Mutations in a minibinder against an FMN-binding domain-containing protein

Target, an FMN-binding domain-containing protein: MNLKYIVMLVVFLVYQNISLPKNIQKKVDKEISETFQVETFQFNPFKVPAEISKQLPSEFGSDNFFQIQTNNKLLGYAYVSKAPSKTDQFDYLVLLDAELVVLNAKVLVYREDYGGEIGSKRWLKQFVGKTQNDDLRYGDNIMAISGATISVRSMTAAMNNLLQSLKILHSKEII

Starting minibinder, 77 residues: MSIEELAAALPDATPEEKQELIREMAERYGGNPSQFNYDLRRELRRRYGSDDEEDSQFDPDLGNDFFDSFMDYIESQ

Predicted structure:
């Protein structure tokens, strides 16, 4: 077997293994299908150049920002990350359309009993329709939910950091 | 109805059954929804959660959606 095919095969296999954990991917697939009203879609990592990602308020790694496509048409983007709760972290998902408008925000995994109210659709719907031109402020334009101050502030900050990061990426014509 | 009985019934409950469950929980917890949410989440994690997150049956929508409906109900009273 020729060396260049071995190298390309290894690169291909490594690329296929750079993916979300299985339980996270299952939840993300469900949310994408429901949000975009599609049964199938392409889900490809979107890589941000390292020199730019270092300037961003949100973390952009190798496997946390994705394009969503069907029939080679861009439907939008998925951002998957973690944010701190009182004693642990939680996993969250943000789905945006092709114009970077938030379509859905979801808590995928929450690992403690207090503060889980941030997983509520009643609260999370406040983020729907937000764009990179918004500035999200807890207690101002993002209302609290009872009993979850740390997690509410954390999720609000995570959402604002993402929108500000997308603003920078958009201004640089990367997205 | 106890939190344990609610948690056991919730995955398979029909919309009509959920409305009855909501009314019953509102009688017990309507004055303290934060305590209800804490108790419900703790029991759902105990019953359906797993130390191995990939094997977990825990669906946060199960509790979050029920609590949202519970809040809608008690706010309408």
């Amino acid at each position: 077997m020729n060396l260049k095919y071995i190298v390309m095969l290894v690169v291909f296999l490594v690329y296929q293994n750079i993916s979300l954990p299985k339980n996270i991917q299952k939840k993300v697939d469900k949310e994408i299908s429901e949000t975009f009203q599609v049964e199938t879609f392409q889900f490809n990592p979107f890589k941000v150049p390292a020199e730019i990602s270092k300037q961003l308020p949100s973390e952009f790694g190798s496997d946390n920002f994705f394009q969503i496509q069907t029939n080679n048409k861009l439907l939008g983007y998925a951002y998957v990350s973690k944010a701190p709760s009182k004693t642990d972290q939680f996993d969250y998902l943000v789905l945006l359309d092709a114009e970077l408008v938030v379509l859905n925000a979801k808590v995928l995994v929450y690992r403690e009993d207090y503060g889980g109210e941030i997983g509520s659709k009643r609260w999370l719907k406040q983020f729907v329709g937000k764009t990179q031109n918004d500035d999200l402020r807890y207690g101002d334009n993002i209302m609290a939910i009872s009993g979850a101050t740390i997690s509410v502030r954390s999720m609000t900050a995570a959402m604002n950091n993402l929108l500000q990061s997308l603003k920078i990426l958009h201004s640089k014509e990367i997205i | 109805m106890s939190i344990e009985e609610l948690a056991a019934a919730l995955p398979d409950a029909t919309p009509e059954e959920k409305q009855e469950l909501i009314r019953e929980m509102a009688e017990r917890y309507g004055g303290n929804p934060s305590q209800f949410n804490y108790d419900l989440r703790r029991e759902l994690r105990r019953r359906y959660g797993s130390d191995d997150e990939e094997d977990s049956q825990f669906d946060p929508d199960l509790g979050n959606d029920f609590f949202d409906s519970f809040m809608d109900y008690i706010e309408s009273q």

The site centred on the target's loop from Tyr110 to Tyr114 and the largely helical stretch from Gly116 to Arg122. In the starting design, binder helix 3 presented arginines to the target's acidic Glu112 and Asp113, while helix 4 presented carboxylates to the target's basic Lys121 and Arg122. All structures and binding outcomes here were computed by a predictive model, and none was measured experimentally.

1. The first mutant combined Glu53Tyr and Asp68Glu. Glu53, in a binder loop, had formed a salt bridge with target Arg111 and a backbone hydrogen bond to target Asn23. Asp68, on helix 4, had hydrogen-bonded to the target's Ser120 and Lys121 backbone and rested against its Arg122. Predicted binding was far weaker, and the starting design was kept. The mutant could not be placed reliably on the target, so neither mutation could be singled out.

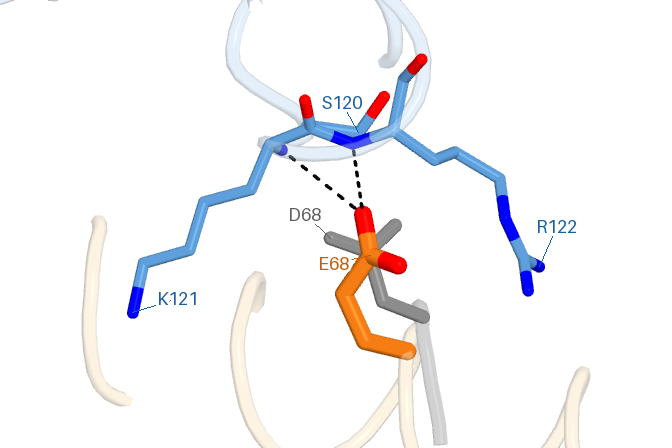
Asp68Glu, with the old side chain in gray, the new one in orange, and target Ser120, Lys121 and Arg122 in blue. Only one of the repeated predictions is pictured each time, with dashes for its possible hydrogen bonds; the discussion ignores those that don't recur across predictions.

2. Gly31Asp and Pro60Trp were made together. Binder Gly31, in a loop, had made no lasting target contact, and Pro60, on helix 4, had only grazed target Lys27 and Leu108. The pair was predicted to strengthen binding and became the running best. Asp31 made no lasting contact either, and Trp60 just brushed target Leu108 and Tyr110. These contacts did not explain the gain or show which mutation supplied it.

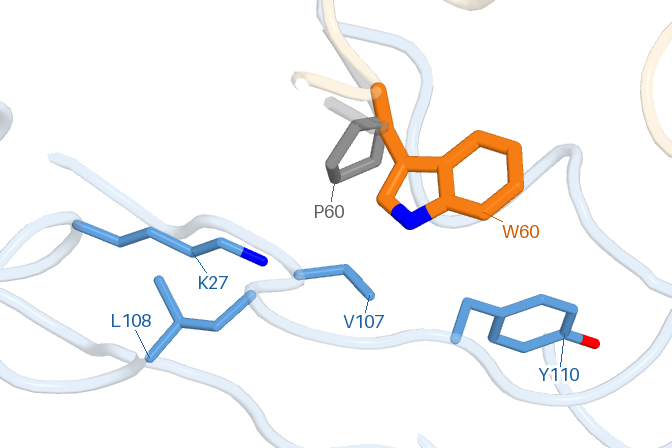
Pro60Trp beside target Lys27, Val107, Leu108 and Tyr110.

3. Tyr38Arg replaced a ring on helix 3 that had lain against target Asp113 and Tyr114. Computed binding went down, and the mutation was dropped. Arg38 touched the same residues but formed no salt bridge with Asp113, although binder Arg42 gained one. Another positive charge may have been unwelcome on a helix already carrying Arg41, Arg42 and Arg45.

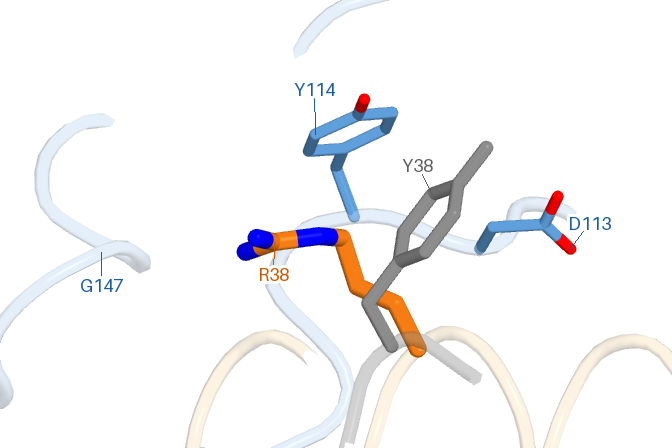
Tyr38Arg with target Asp113, Tyr114 and Gly147.

4. Arg42Asn shortened and neutralized a helix 3 side chain that had leaned on target Asp113. It was predicted to be highly damaging, so Arg42 stayed. Asn42 still reached Asp113, but binder Arg45 lost its packing against target Glu112. A long, positive side chain probably suited this acidic patch even without a steady salt bridge.

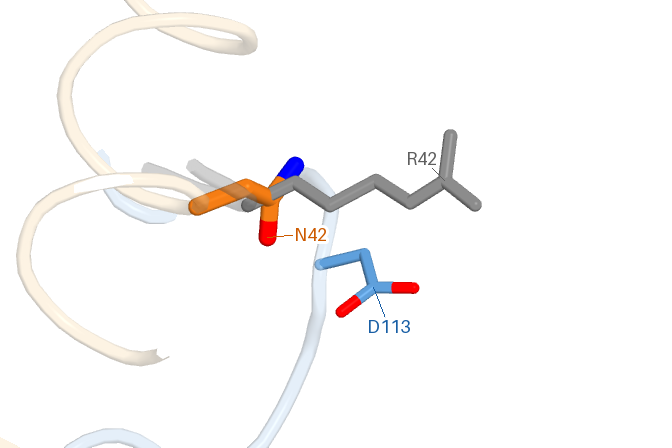
Arg42Asn next to target Asp113.

5. Tyr38His put a smaller, more polar ring where tyrosine had met target Asp113 and Tyr114. Predicted binding was much weaker than for the running best, which was retained. His38 kept the same partners, and binder Asn37 gained contact with target Glu117, so the contacts left the loss unexplained.

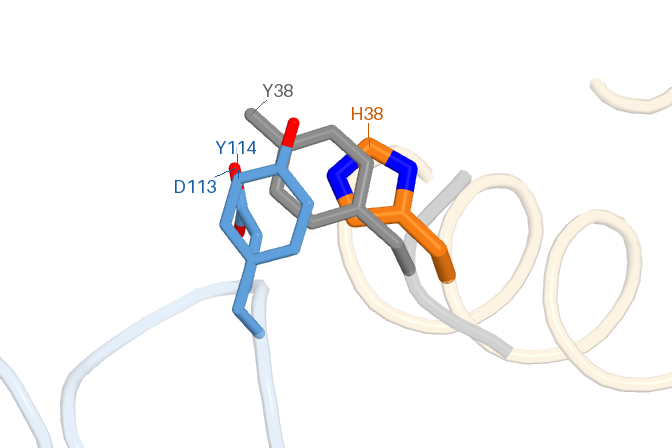
Tyr38His with target Asp113 and Tyr114.

6. Asn37His changed a helix 3 residue that, in the running best, had only skimmed target Gly116 and Glu117. The mutation was predicted to be beneficial and was carried forward. His37 settled against both residues and hydrogen-bonded to the Glu117 backbone. Binder Arg41 left target Gly116 to bond with the backbone of target Tyr110 and Glu112, while binder Asn64 lost its bond to target Gly119. The imidazole ring probably filled the space beside the glycine better than the amide had, and the repositioned arginine may also have helped.

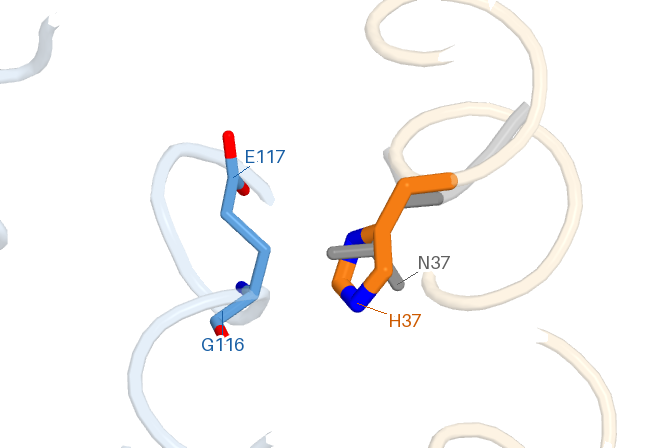
Asn37His alongside target Gly116 and Glu117.

7. Trp60Glu exchanged a bulky ring for a carboxylate on helix 4, where tryptophan had by then come to lie across target Val107, Tyr110, Gly116 and Gly119. Computed binding went up, making this mutant the running best. Glu60 packed against Tyr110 and hydrogen-bonded to its backbone. A specific polar bond at the edge of the target loop seemed to be worth more than broad aromatic contact.

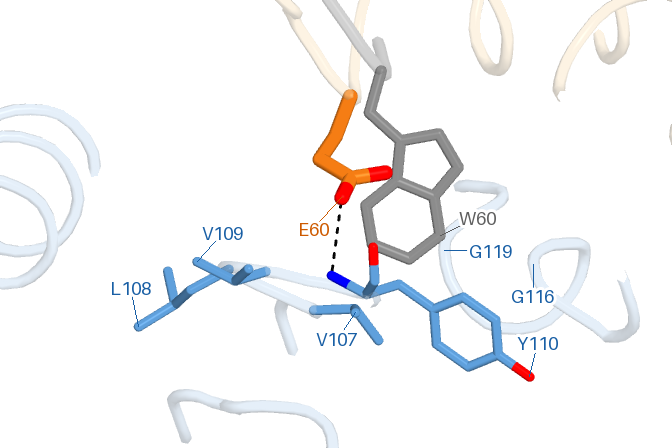
Trp60Glu among target Val107 to Tyr110, Gly116 and Gly119.

8. Tyr38Glu introduced an acid at the helix 3 position that had contacted target Asp113 and Tyr114. It was predicted to be neutral and was not adopted. Glu38 held the same contacts, binder Ser34 gained a hydrogen bond to target Glu117, and binder Arg42 formed a salt bridge with Asp113. The aromatic ring appeared dispensable in this background.

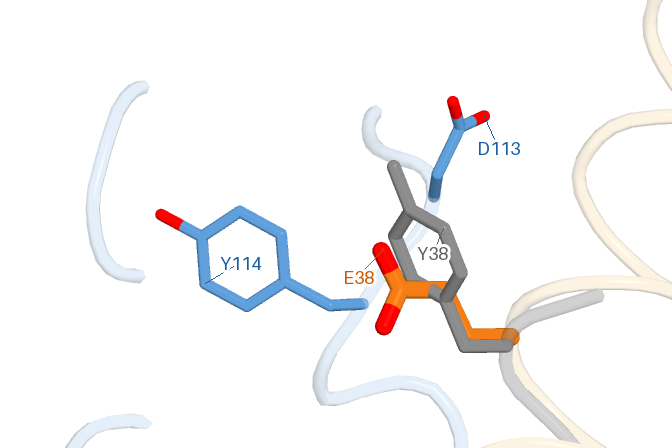
Tyr38Glu beside target Asp113 and Tyr114.

9. Asp68Tyr replaced the helix 4 carboxylate that had hydrogen-bonded to target Ser120 and to the backbone of target Lys121 and Arg122. The mutation was predicted to weaken binding greatly and was discarded. Tyr68 lay against target Gly119 instead, and the binder shifted, separating its His37 from target Glu117. Aspartate had probably capped the exposed backbone NH groups at the start of a target helix, a job suited to a short, negative side chain. That would also fit the first mutant, although Asp68Glu was never tested alone.

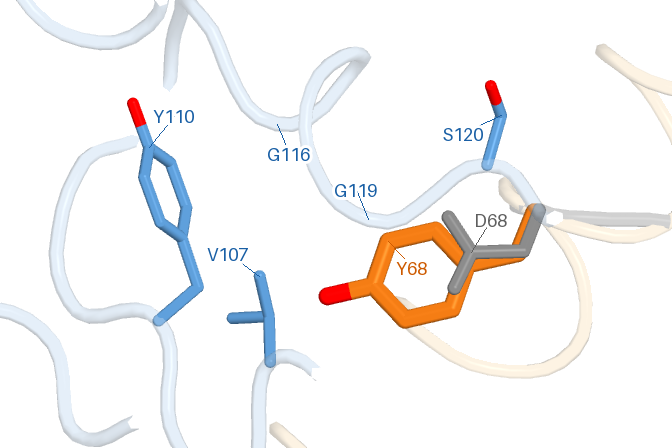
Asp68Tyr, with the old binder laid onto the new pose, near target Tyr110, Gly116, Gly119 and Ser120.

10. Arg41Leu put a hydrophobic residue on helix 3, where arginine had bonded to the backbone of target Tyr110 and Glu112 and pressed against Tyr110 and Asp113. Computed binding fell sharply, and the running best stood. Leu41 found no stable partner on the target, and binder Arg45 lost its hold on target Arg111 and Glu112. Leucine presumably lacked both the reach and the hydrogen-bond donors to engage this loop.

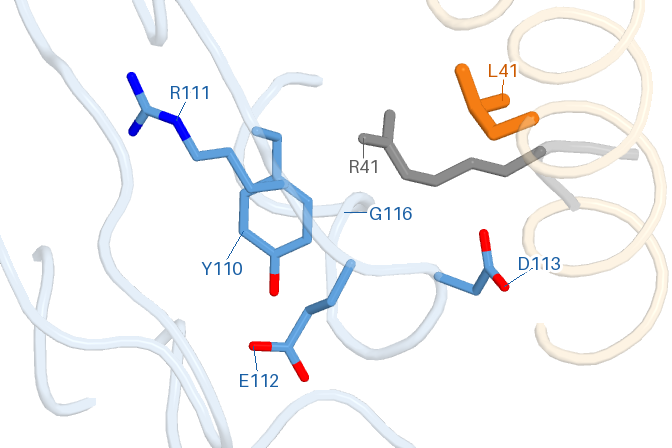
Arg41Leu with target Tyr110 to Asp113 and Gly116.

11. Glu60Val and Asp72Gln each removed a charge from helix 4. Glu60 had bonded to the backbone of target Tyr110, and Asp72 had formed a salt bridge with target Arg122. Together they were predicted to be strongly deleterious, and neither was kept. Val60 and Gln72 hardly reached those partners, and binder Arg41 also let go of Tyr110. Losing either carboxylate, or both, could have caused the drop.

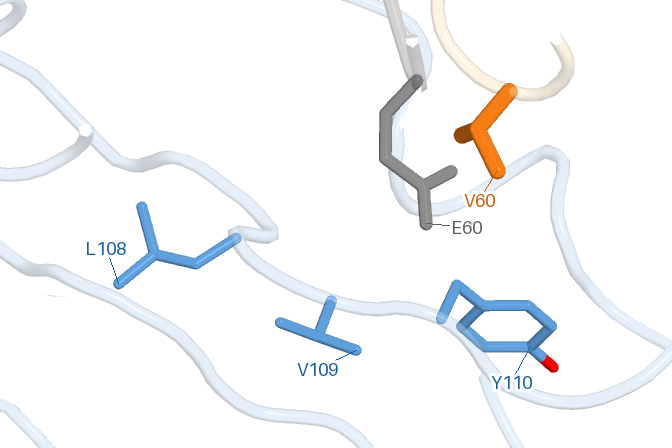
Glu60Val near target Leu108, Val109 and Tyr110.

12. Tyr38Met placed a flexible, nonpolar chain where the helix 3 ring had touched target Asp113 and Tyr114. Predicted binding was essentially unchanged, and tyrosine remained. Met38 covered the same residues, suggesting that this contact did not depend on the tyrosine hydroxyl.

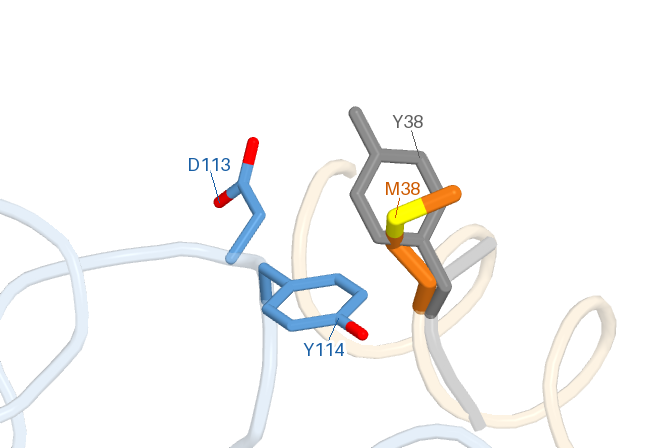
Tyr38Met next to target Asp113 and Tyr114.

13. Arg41Val substituted a short, branched residue for the helix 3 arginine that had gripped the backbone of target Tyr110 and Glu112. Predicted binding was weaker, so Arg41 was retained. Val41 scarcely met target Asp113, but binder Arg45 took over those backbone bonds while giving up its own to target Arg111. This partial substitution may explain why valine cost less than leucine.

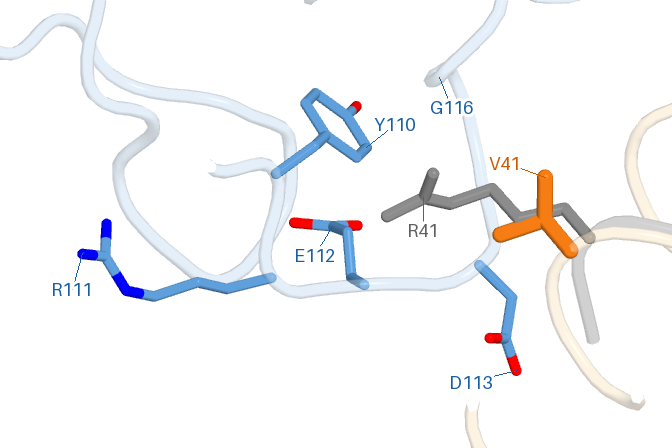
Arg41Val alongside target Tyr110 to Asp113 and Gly116.

14. Arg42His on helix 3 was paired with Glu75Ile on helix 4. Arg42 had rested on target Asp113, and Glu75 had made a salt bridge with target Arg122. Computed binding went down steeply, and the pair was set aside. His42 had no persistent target contact, Ile75 only grazed Arg122, and binder Arg41 and Arg45 lost contacts with the target loop. The result was consistent with a need for arginine at position 42, but the lost salt bridge may have contributed too.

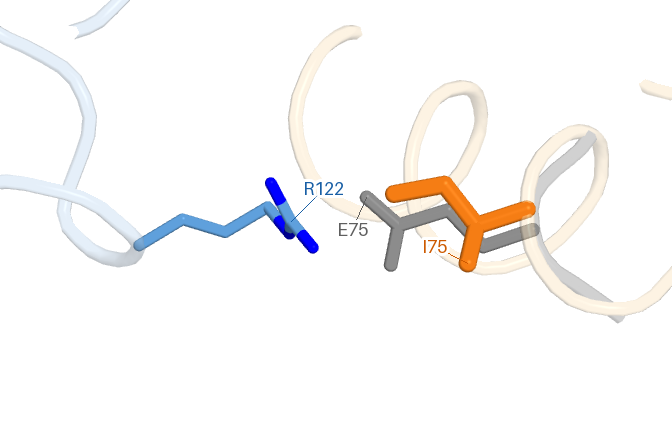
Glu75Ile beside target Arg122.

15. Tyr38Thr set a small polar residue in place of the helix 3 ring that had packed against target Asp113 and Tyr114. It was predicted to be tolerated, with no clear gain, and the running best did not change. Thr38 touched both residues, and binder Ser34 and Arg42 gained the same polar contacts as with glutamate and methionine. Bulk seemed unnecessary here.

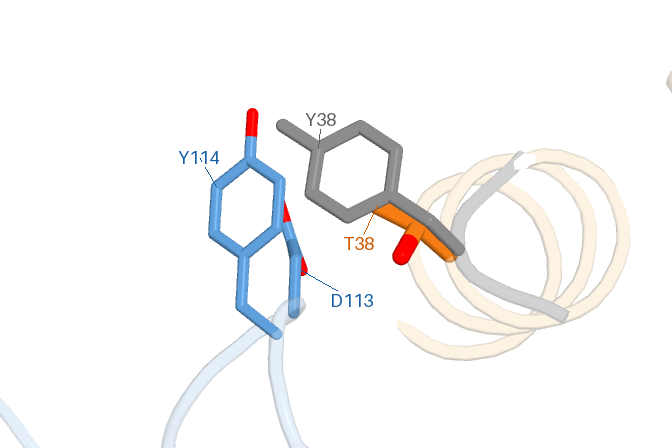
Tyr38Thr with target Asp113 and Tyr114.

The overall best design was mutant 7, which carried Gly31Asp, Asn37His and Pro60Glu, the last reached by way of tryptophan. Its predicted binding was far stronger than that of the starting design, and its interface was modelled with confidence.

Final sequence: MSIEELAAALPDATPEEKQELIREMAERYGDNPSQFHYDLRRELRRRYGSDDEEDSQFDEDLGNDFFDSFMDYIESQ

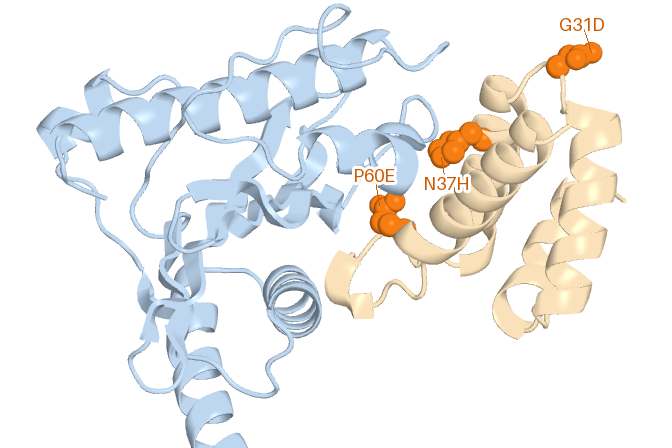
The whole final complex, with the target in pale blue, the binder in pale orange and the side chains that differ from the start as orange spheres.

The predictions favored a binder that hydrogen-bonded to the target's exposed backbone and matched its charged patches. On helix 3, this meant histidine at 37 against target Gly116 and Glu117, arginine at 41 reaching the backbone of target Tyr110 and Glu112, and arginine at 42 beside target Asp113. Binder Arg45 engaged the same loop but was never mutated.

On helix 4, the predictions favored glutamate at 60 for the backbone of target Tyr110, and aspartate at 68 for target Ser120 to Arg122. Binder Asp65, Asp72 and Glu75 paired with target Lys121 or Arg122, and the binder's loop residue Glu53 with target Arg111, although their separate contributions were not isolated. Neither was that of binder Asp31, which had no steady target contact.

The changes to avoid, by these predictions, were aliphatic residues at 41, a shorter neutral residue at 42, a bulky ring at 68, and removal of the acids at 60 and 72 together. Position 38 accepted glutamate, methionine or threonine without predicted gain, whereas arginine and especially histidine were disfavored there, though both were tried only before His37 and Glu60 were in place.